Student: The target is inorganic triphosphatase from Acetivibrio thermocellus. The site is mostly beta strand, with neighbouring loops and a little helix, and is rich in both acidic and basic side chains.

The target sequence is: MGKEIEKKFIVSGDAYKSLAKGVLYRQGYIFFDKDKSVRVRVFNDKGYLTVKGTSTGISRLEYEYEIPVGEANEILEYLCEKPVIEKLRYKFQFEGFTWEVDEFLGENEGLVIAEIELPDENAVFKKPDWIGREVTGDPRYLNSNLVKNPYKNFKE

The starting binder is a nanobody, numbered sequentially rather than by an antibody scheme: QVQLVESGGALVQPGGSLRLSCAASGFTFNLFRPRWYRQAPGKEREWVAGIDTEDGFKSYEDSVKGRFTISRDDARNTVYLQMNSLKPEDTAVYYCAKTSDYDNDDYMLYWGQGTQVTVSS

Predicted structure:
């Protein structure tokens, strides 16, 4: 039985860069709405096609297939909504939990988001000093929404 | 639909070894970012080890580093935890767990039923 548990945070500074090597991810959406998405992603010279449901309150269906990376790049260039998402991902362990930091590039430059993997919503964890405000549940920071409204267009 | 079934738990003497297995079904195995957790009597469930499927990144809790090895067998849709040099403090129910890709807009954590490991002289 699955339980949706996530926390997202804004990151300040660049301390995370010393904790892991950044891996370039490029991803784009052929289609997405409130119920489902079709995503293409390239990292580590491999391409992936992902089809998934995003409906609330029901089991989520997810399918992912490795596809030829050349074809993935063509899909990103010609068939995905623009702009495509480009980011460097850093993965590391801190105080018993897995953290992933995404440093966004291009249209989202300046945005750095950390996510922590939690076993349940009440888990107690320590935060690195460079972790800022929590943005969990703010739809503006969803990858799909960053395609429609990039970080450069955020207003305070 | 998501099913995770652990096996391999047993009673073993200190210094011994066990290999735990987690058979996975009901989802595309490529999205399986496996985790092992454990829960000792009277304690909270704690993370032990994990693999990220996309890049093969492995990580371990400090007390098991060097003694435990997590691995996966894509042909059998199975994840393993090889546990060596077992200590009494490793006594716990061990759970296999699945998490989704972080690039999802949702984080999902699914659990198996658990398998008992007991380390006693």
């Amino acid at each position: 039985m699955g339980k949706e548990i996530e926390k997202k945070f804004i990151v300040s500074g660049d301390a995370y860069k010393s904790l892991a090597k950044g891996v370039l991810y490029r991803q784009g959406y052929i289609f997405f709405d409130k119920d489902k998405s079709v995503r293409v992603r390239v990292f580590n010279d491999k391409g992936y096609l992902t089809v998934k449901g995003t409906s609330t309150g029901i089991s989520r269906l997810e399918y992912e297939y490795e596809i030829p990376v050349g074809e993935a790049n063509e899909i990103l260039e010609y068939l995905c909504e623009k702009p495509v998402i480009e980011k460097l991902r850093y993965k590391f362990q801190f105080e018993g939990f897995t953290w992933e930091v995404d440093e966004f590039l291009g249209e989202n430059e300046g945005l750095v988001i950390a996510e922590i993997e939690l076993p349940d919503e009440n888990a107690v964890f320590k935060k690195p000093d460079w972790i800022g405000r929590e943005v969990t549940g703010d739809p503006r920071y969803l990858n799909s929404n960053l395609v429609k409204n990039p970080y450069k267009n955020f207003k305070e | 639909q998501v099913q995770l079934v652990e096996s391999g738990g047993a009673l073993v003497q200190p210094g011994g070894s066990l290999r735990l297995s987690c058979a996975a079904s009901g989802f595309t195995f490529n999205l399986f970012r496996p985790r092992w957790y454990r829960q000792a009597p009277g304690k909270e469930r704690e993370w032990v080890a994990g693999i990220d499927t996309e890049d093969g990144f492995k990580s371990y809790e400090d007390s098991v580093k060097g003694r435990f090895t997590i691995s996966r067998d894509d042909a059998r849709n199975t994840v393993y935890l090889q546990m060596n040099s077992l200590k009494p403090e490793d006594t716990a129910v061990y759970y296999c767990a699945k998490t989704s890709d972080y690039d999802n807009d949702d984080y999902m954590l699914y659990w198996g039923q658990g398998t008992q490991v007991t380390v006693s002289s």

How do they meet?

Tutor: Largely through the binder's CDR3 loop, whose backbone pairs with target Lys3 and Ile5 and whose aspartates reach target Arg39, Arg41 and Arg89. All structures and binding outcomes here are computed, with no experiment behind them. Each design is compared with the best so far, the incumbent.

Student: Does the Asn30Lys + Asp55Glu variant lose affinity for the target?

Tutor: No, predicted affinity is about the same. Binder position 30 loses its hydrogen bond to the backbone of target Glu64, and neither new side chain finds a lasting partner. The binder shifts and makes contacts elsewhere, which may compensate. The starting design stays.

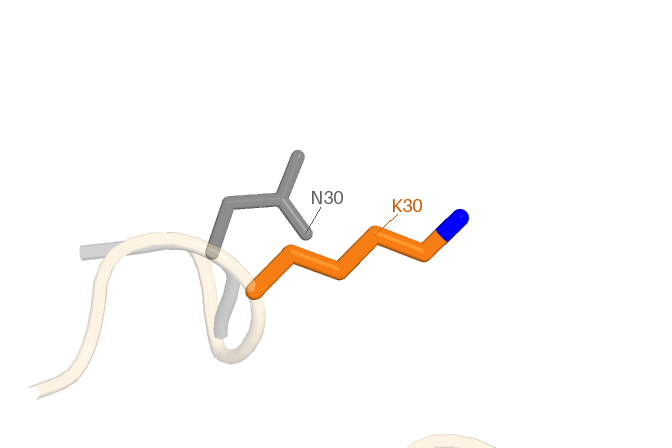
Asn30Lys, with the old binder overlaid on the new pose, the old side chain gray and the new orange; target residues, otherwise blue, are too distant to appear. Here and below, any dashes link polar atoms that lie close in one sampled model; the discussion ignores those that don't recur across predictions.

Student: Any binding penalty from Asp101Gly + Asn104Pro + Tyr107Asp + Leu109Asp?

Tutor: Probably, by the prediction, so these are dropped. No reliable binding arrangement emerges. The changes remove the carboxylate that pairs with target Arg39, Arg41 and Arg89, along with side chains resting on target Ile5 and Pro119. Any of the four could be responsible.

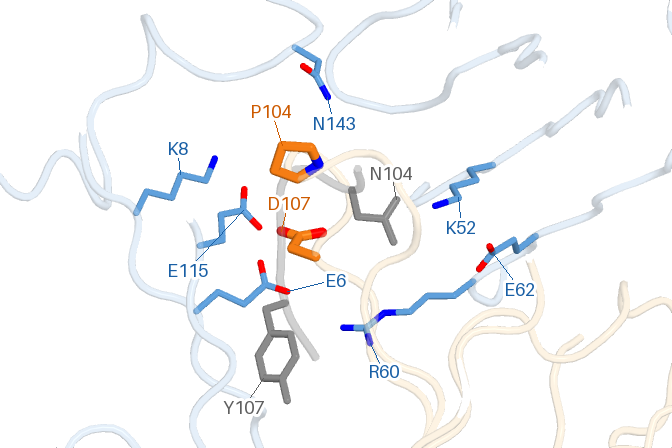
Asn104Pro and Tyr107Asp, with target residues including Glu6, Lys8, Glu115 and Asn143.

Student: Tighter or looser binding after Phe32His?

Tutor: Tighter, as modelled. In CDR1, the phenylalanine has no consistent target contact, whereas histidine hydrogen bonds to target Glu62. A ring that can donate a hydrogen bond plausibly suits this acidic neighbour. This becomes the incumbent.

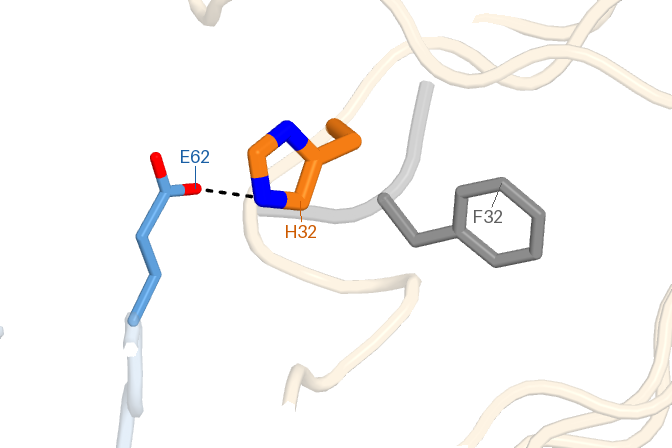
Phe32His with target Glu62, the old binder overlaid on the new pose.

Student: Does Phe57Leu + Met108Leu reduce the binder's affinity for the target?

Tutor: Yes, it reduces predicted affinity, and the incumbent stands. Binder Phe57, in CDR2, lies against target Lys91, Gln93 and Thr98, and binder Met108 against target Glu4. The leucines may fit these surfaces less well, but the complex is too uncertain to show how.

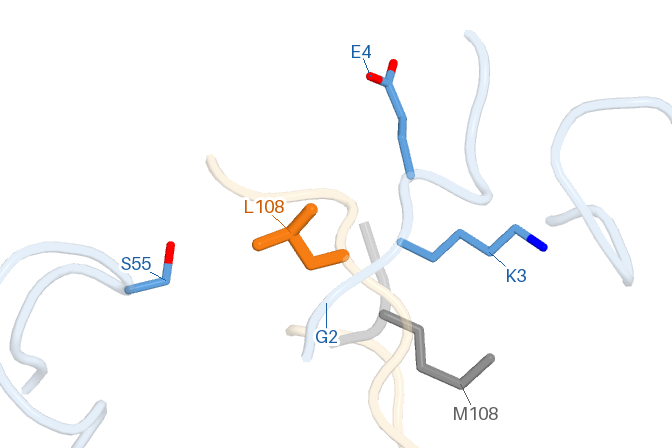
Met108Leu with target Gly2, Lys3, Glu4 and Ser55.

Student: Does the Asp105Tyr variant lose affinity?

Tutor: Yes, a loss is predicted, so it is not kept. The CDR3 aspartate forms a salt bridge with target Lys8 and touches target Leu142, though it also sits near acidic target Glu6. With tyrosine, the binder cannot be placed reliably; the salt bridge may matter in this version of the loop.

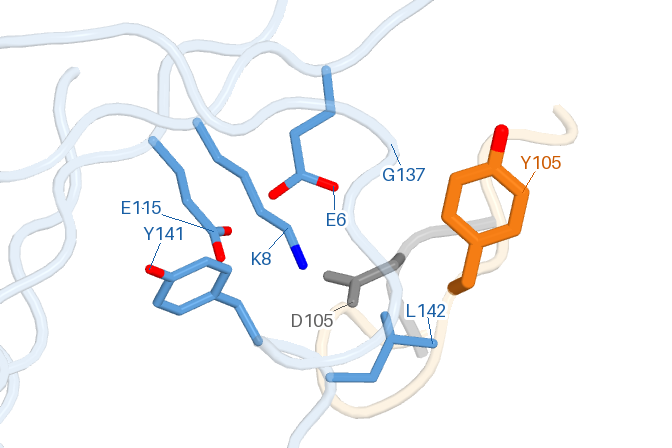
Asp105Tyr with target residues including Glu6, Lys8 and Leu142.

Student: Any binding penalty from Phe57Glu + Tyr110Leu?

Tutor: Yes, a computed penalty, and the incumbent stays. The binder gives up one aromatic ring against target Lys91, Gln93 and Thr98, and another that touches target Ser59 and hydrogen bonds to the backbone of target Arg60. No dependable structure shows what replaces those contacts.

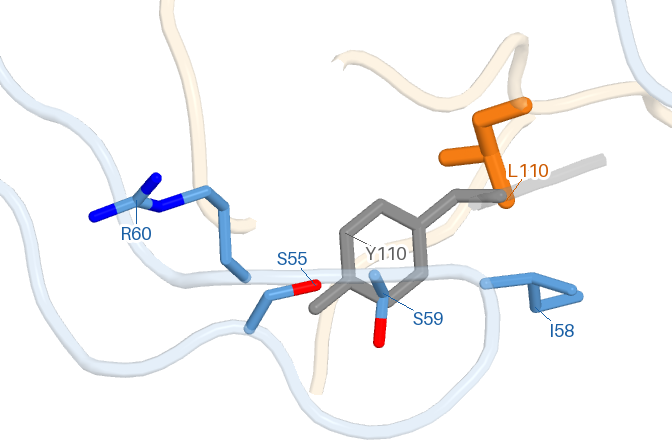
Tyr110Leu with target Ser55, Ile58, Ser59 and Arg60.

Student: Tighter or looser after Pro34Met + Thr99Val + Asp105Tyr + Tyr107Lys?

Tutor: Tighter, in the prediction, and all four carry forward. The binder repositions, and its Lys107 trades tyrosine's packing on target Ile5 for a salt bridge with target Glu6 and a backbone hydrogen bond with target Glu4. Binder Val99 also rests on that Glu4, while binder Met34 and Tyr105 make little or no contact. No single change earns the credit, but since Asp105Tyr hurts alone, its effect seems to depend on its company.

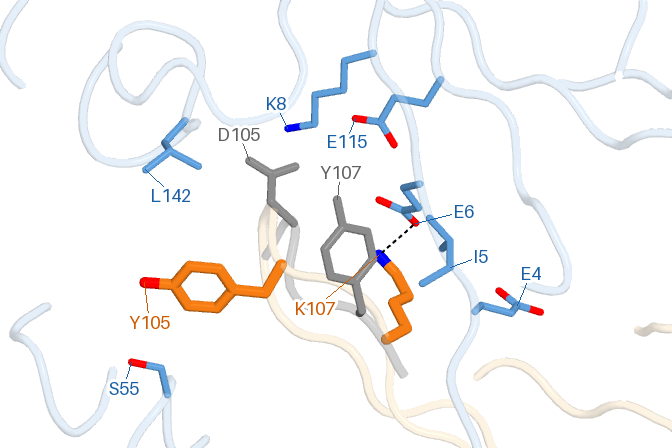
Asp105Tyr and Tyr107Lys, with target residues including Glu4, Ile5, Glu6 and Lys8.

Student: Does Phe57Glu + Tyr110Asp reduce affinity?

Tutor: Yes, predicted affinity falls sharply, and the pair is discarded. In a shifted pose, binder Asp110 gains a salt bridge with target Arg60. But binder Glu57 only grazes target Lys91, where phenylalanine covers target Lys91, Phe92 and Thr98. Lost aromatic packing may outweigh the new charge pair.

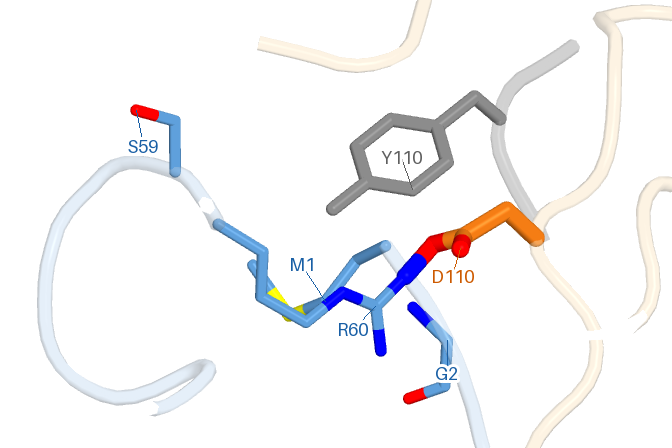
Tyr110Asp with target Met1, Gly2, Ser59 and Arg60.

Student: Does the Val99Thr variant lose affinity?

Tutor: No, modelled affinity is essentially preserved. Threonine gives up valine's contact with target Glu4, and the binder shifts, exchanging some contacts for others. Valine therefore seems unnecessary for the earlier gain, though it remains in the incumbent.

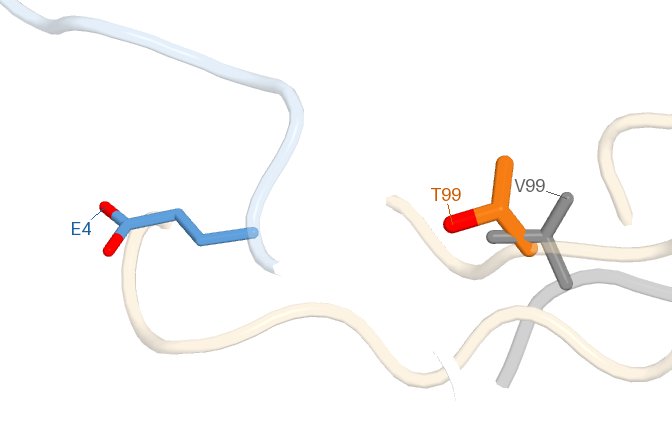
Val99Thr with target Glu4.

Student: Any binding penalty from Arg33Asp + Tyr102Arg?

Tutor: A predicted penalty is likely, so neither is adopted. Reversing the charge at binder position 33 removes salt bridges with target Glu100 and Glu117, although it also takes a positive charge away from target Arg89 and Lys91. Binder Arg102 loses tyrosine's hydrogen bond to target Ser59 and only skims target Lys52 and Thr54.

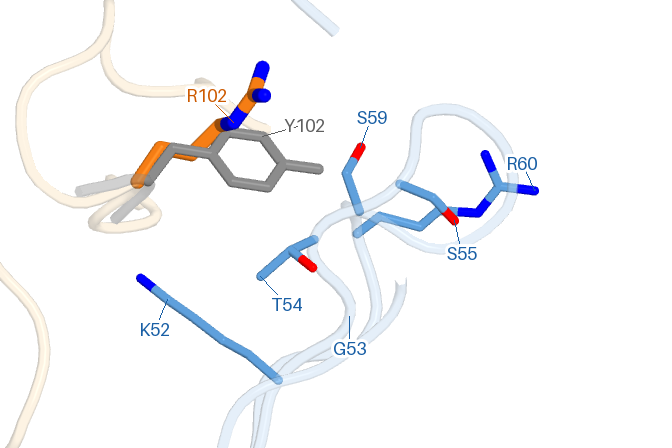
Tyr102Arg with target residues including Lys52, Thr54 and Ser59.

Student: Tighter or looser after Asp106Gly + Lys107Tyr?

Tutor: Tighter, as computed, making this the incumbent. The binder surrenders salt bridges to target Lys3 and Glu6 and settles differently. Its Tyr107 pairs backbones with target Ile5, lies against target Ile5, Glu115 and Glu117, and hydrogen bonds to the backbone of target Ile116 and Leu118. Binder Gly106 makes little contact, but its flexibility may help the ring seat.

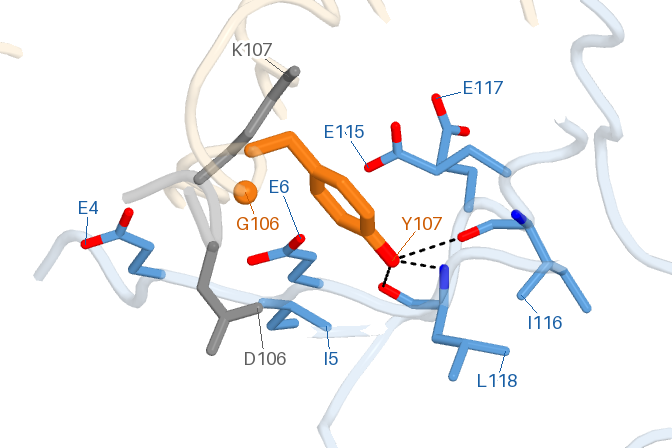
Lys107Tyr and Asp106Gly, with target residues including Ile5, Glu115, Ile116, Glu117 and Leu118.

Student: Does Tyr107Lys alone reduce affinity?

Tutor: Yes, it lowers expected affinity, so tyrosine stays. Lysine keeps the backbone pairing with target Ile5 and adds salt bridges to target Glu100 and Glu115. However, the ring's contacts disappear, and as the pose moves, binder Asp101 parts from target Arg39 and Arg41. With glycine next door, fit appears to count for more than complementary charge.

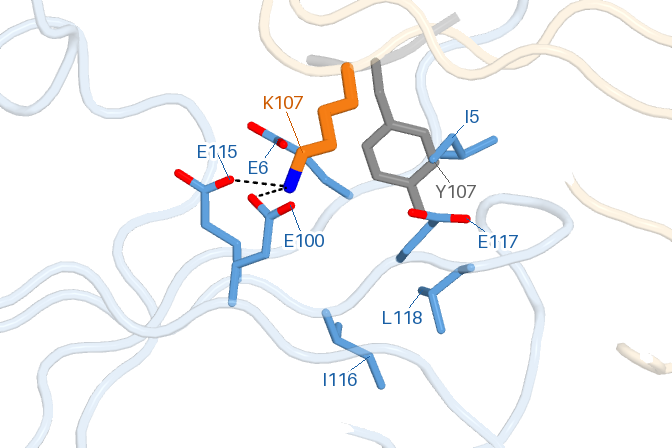
Tyr107Lys with target residues including Ile5, Glu6, Glu100 and Glu115.

Student: Does the Thr28Ile + Arg33Lys variant lose affinity?

Tutor: No, predicted affinity holds about level, and the incumbent remains. Binder Lys33 keeps arginine's salt bridge with target Glu100, suggesting that either positive side chain can serve. Binder Ile28 gains packing on target Glu62, while binder Leu109 loses its backbone bond to target Lys3.

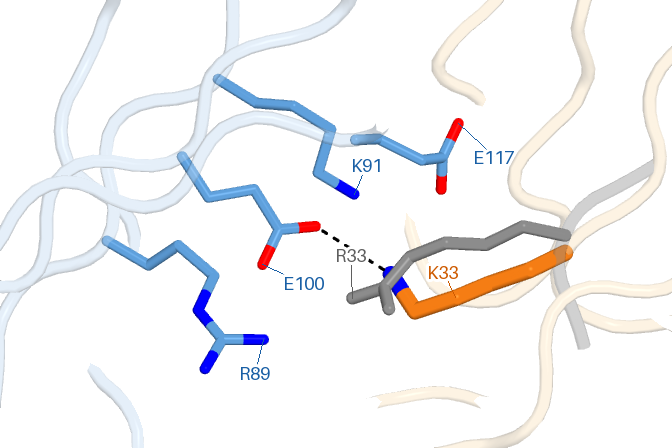
Arg33Lys with target Arg89, Lys91, Glu100 and Glu117.

Student: Any binding penalty from Tyr107Arg?

Tutor: Yes, a modelled penalty, and tyrosine is retained. Arginine forms salt bridges with target Glu6, Glu100, Glu115 and Glu117, but sits near the like charge of target Arg89 and lacks tyrosine's hydrogen bonds to target Ile116 and Leu118. The binder shifts, and its Glu54 and Phe57 lose contacts with target Lys91. An acidic patch does not automatically favor a basic residue.

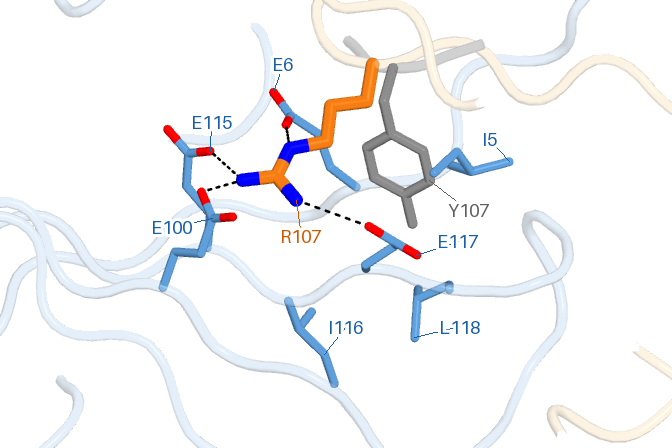
Tyr107Arg with target residues including Glu6, Glu100, Glu115 and Glu117.

Student: Tighter or looser after Asp103Tyr?

Tutor: Far looser, by the prediction, so it is set aside. This CDR3 aspartate hydrogen bonds to target Gln27, Tyr29 and Asn143 and pairs with target Arg39. Tyrosine instead lies along target Lys34 to Ser37, and the displaced binder loses the salt bridges from its Asp101 to target Arg39 and Arg41. A bulky neutral ring apparently cannot stand in for a compact carboxylate in that polar network.

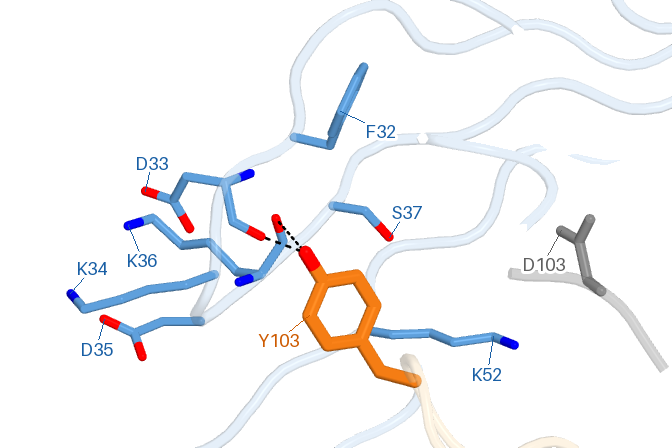
Asp103Tyr with target Phe32 to Ser37 and Lys52, the old binder overlaid on the new pose.

Student: Does Asn104Ser reduce affinity?

Tutor: Yes, it greatly reduces computed affinity, and asparagine stays. Binder Asn104 nestles against target Leu142 and Ser144 and hydrogen bonds to the backbone of target Asn143 and Ser144. Serine keeps only a bond to the side chain of target Ser144. It is probably too short to replace the amide, and as the pose shifts, binder Asp101 and Tyr102 lose contacts too.

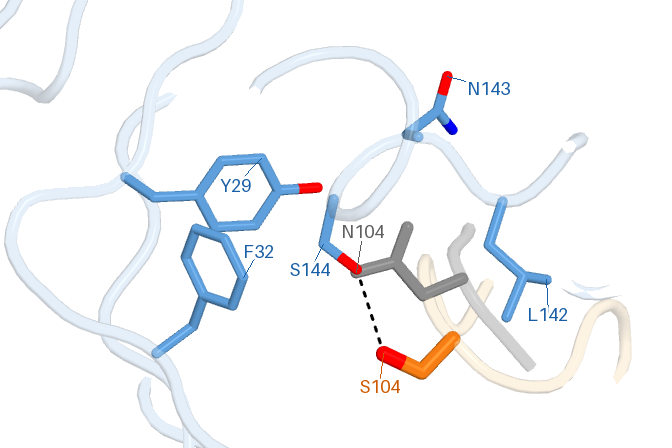
Asn104Ser with target residues including Leu142, Asn143 and Ser144.

Student: Does the His32Phe + Tyr105Asp + Gly106Asp + Met108Tyr variant lose affinity?

Tutor: Yes, a large loss is predicted, and none is kept. The new aspartates pair with target Lys8 and Lys3, binder Phe32 meets target Glu62 and Glu64, and binder Tyr108 reaches target Ile58 and Ser59. Meanwhile the binder moves, and its framework residues Tyr37 and Trp47 leave target Pro119 and Gln93. These mixed contacts do not readily explain so large a loss.

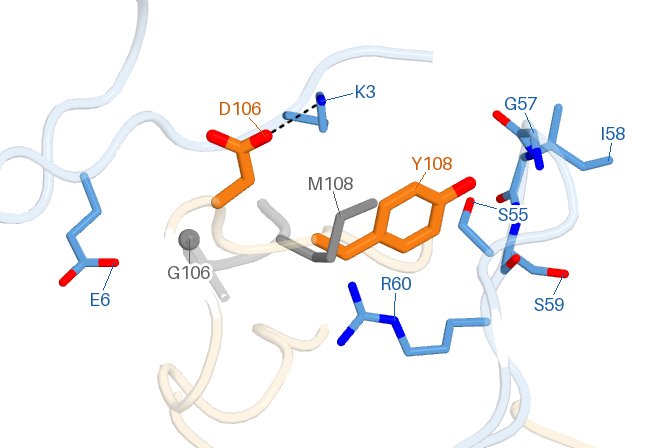
Met108Tyr and Gly106Asp, with target residues including Lys3, Gly57, Ile58 and Ser59.

Student: Any binding penalty from Thr28Ile + Tyr102Ser?

Tutor: Yes, a predicted penalty, so the incumbent holds. Binder Tyr102 spreads across target Glu100, Glu115 and Glu117, whereas serine only hydrogen bonds to target Glu115. Binder Ile28 gains packing on target Tyr63 and Tyr65. Since Thr28Ile is tolerated alongside Arg33Lys, the missing ring is the likelier cause, though that change is not tested alone.

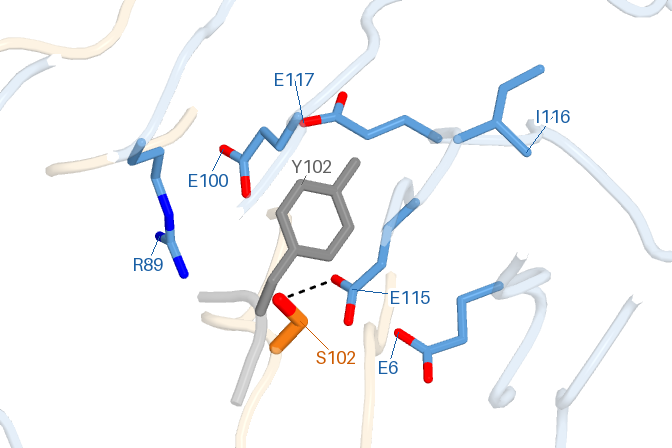
Tyr102Ser with target residues including Glu100, Glu115 and Glu117.

Student: Which design is best overall?

Tutor: The one produced by Asp106Gly + Lys107Tyr. It differs from the start by Phe32His + Pro34Met + Thr99Val + Asp105Tyr + Asp106Gly and is predicted to bind far better, with moderate confidence in the interface.

Its sequence is: QVQLVESGGALVQPGGSLRLSCAASGFTFNLHRMRWYRQAPGKEREWVAGIDTEDGFKSYEDSVKGRFTISRDDARNTVYLQMNSLKPEDTAVYYCAKVSDYDNYGYMLYWGQGTQVTVSS

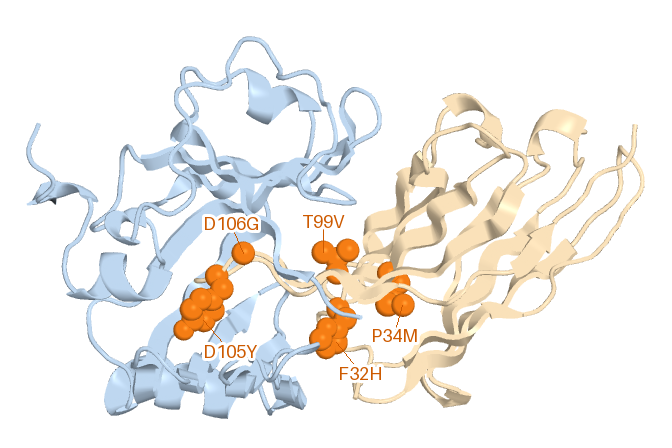
The whole final complex, with the target pale blue, the binder pale orange and side chains that differ from the start as orange spheres.

Student: What does this target want from a binder?

Tutor: The predictions favor a CDR3 that combines small polar groups with aromatic rings. Binder Asp101 faces target Arg39, Arg41, Lys52 and Arg89, while the binder's Asp103 carboxylate and Asn104 amide form hydrogen bonds around target Asn143. Binder Tyr102 and Tyr107 cover target Glu115 and Glu117, and the backbone of binder Tyr107 and Leu109 pairs with target Ile5 and Lys3.

Around that core, they favor histidine at binder position 32, although it scarcely reaches target Glu62 in the best design. From combined changes only, they also lean toward a binder with glycine at 106, a positive charge at 33 for target Glu100, and a ring at 57 against target Lys91.

They disfavor a bulky ring at binder position 103, shortening 104 to serine, and, in the best design's loop, replacing Tyr107 with lysine or arginine. On this highly charged site, an added salt bridge often fails to improve predicted binding when existing packing and hydrogen bonds are lost with it.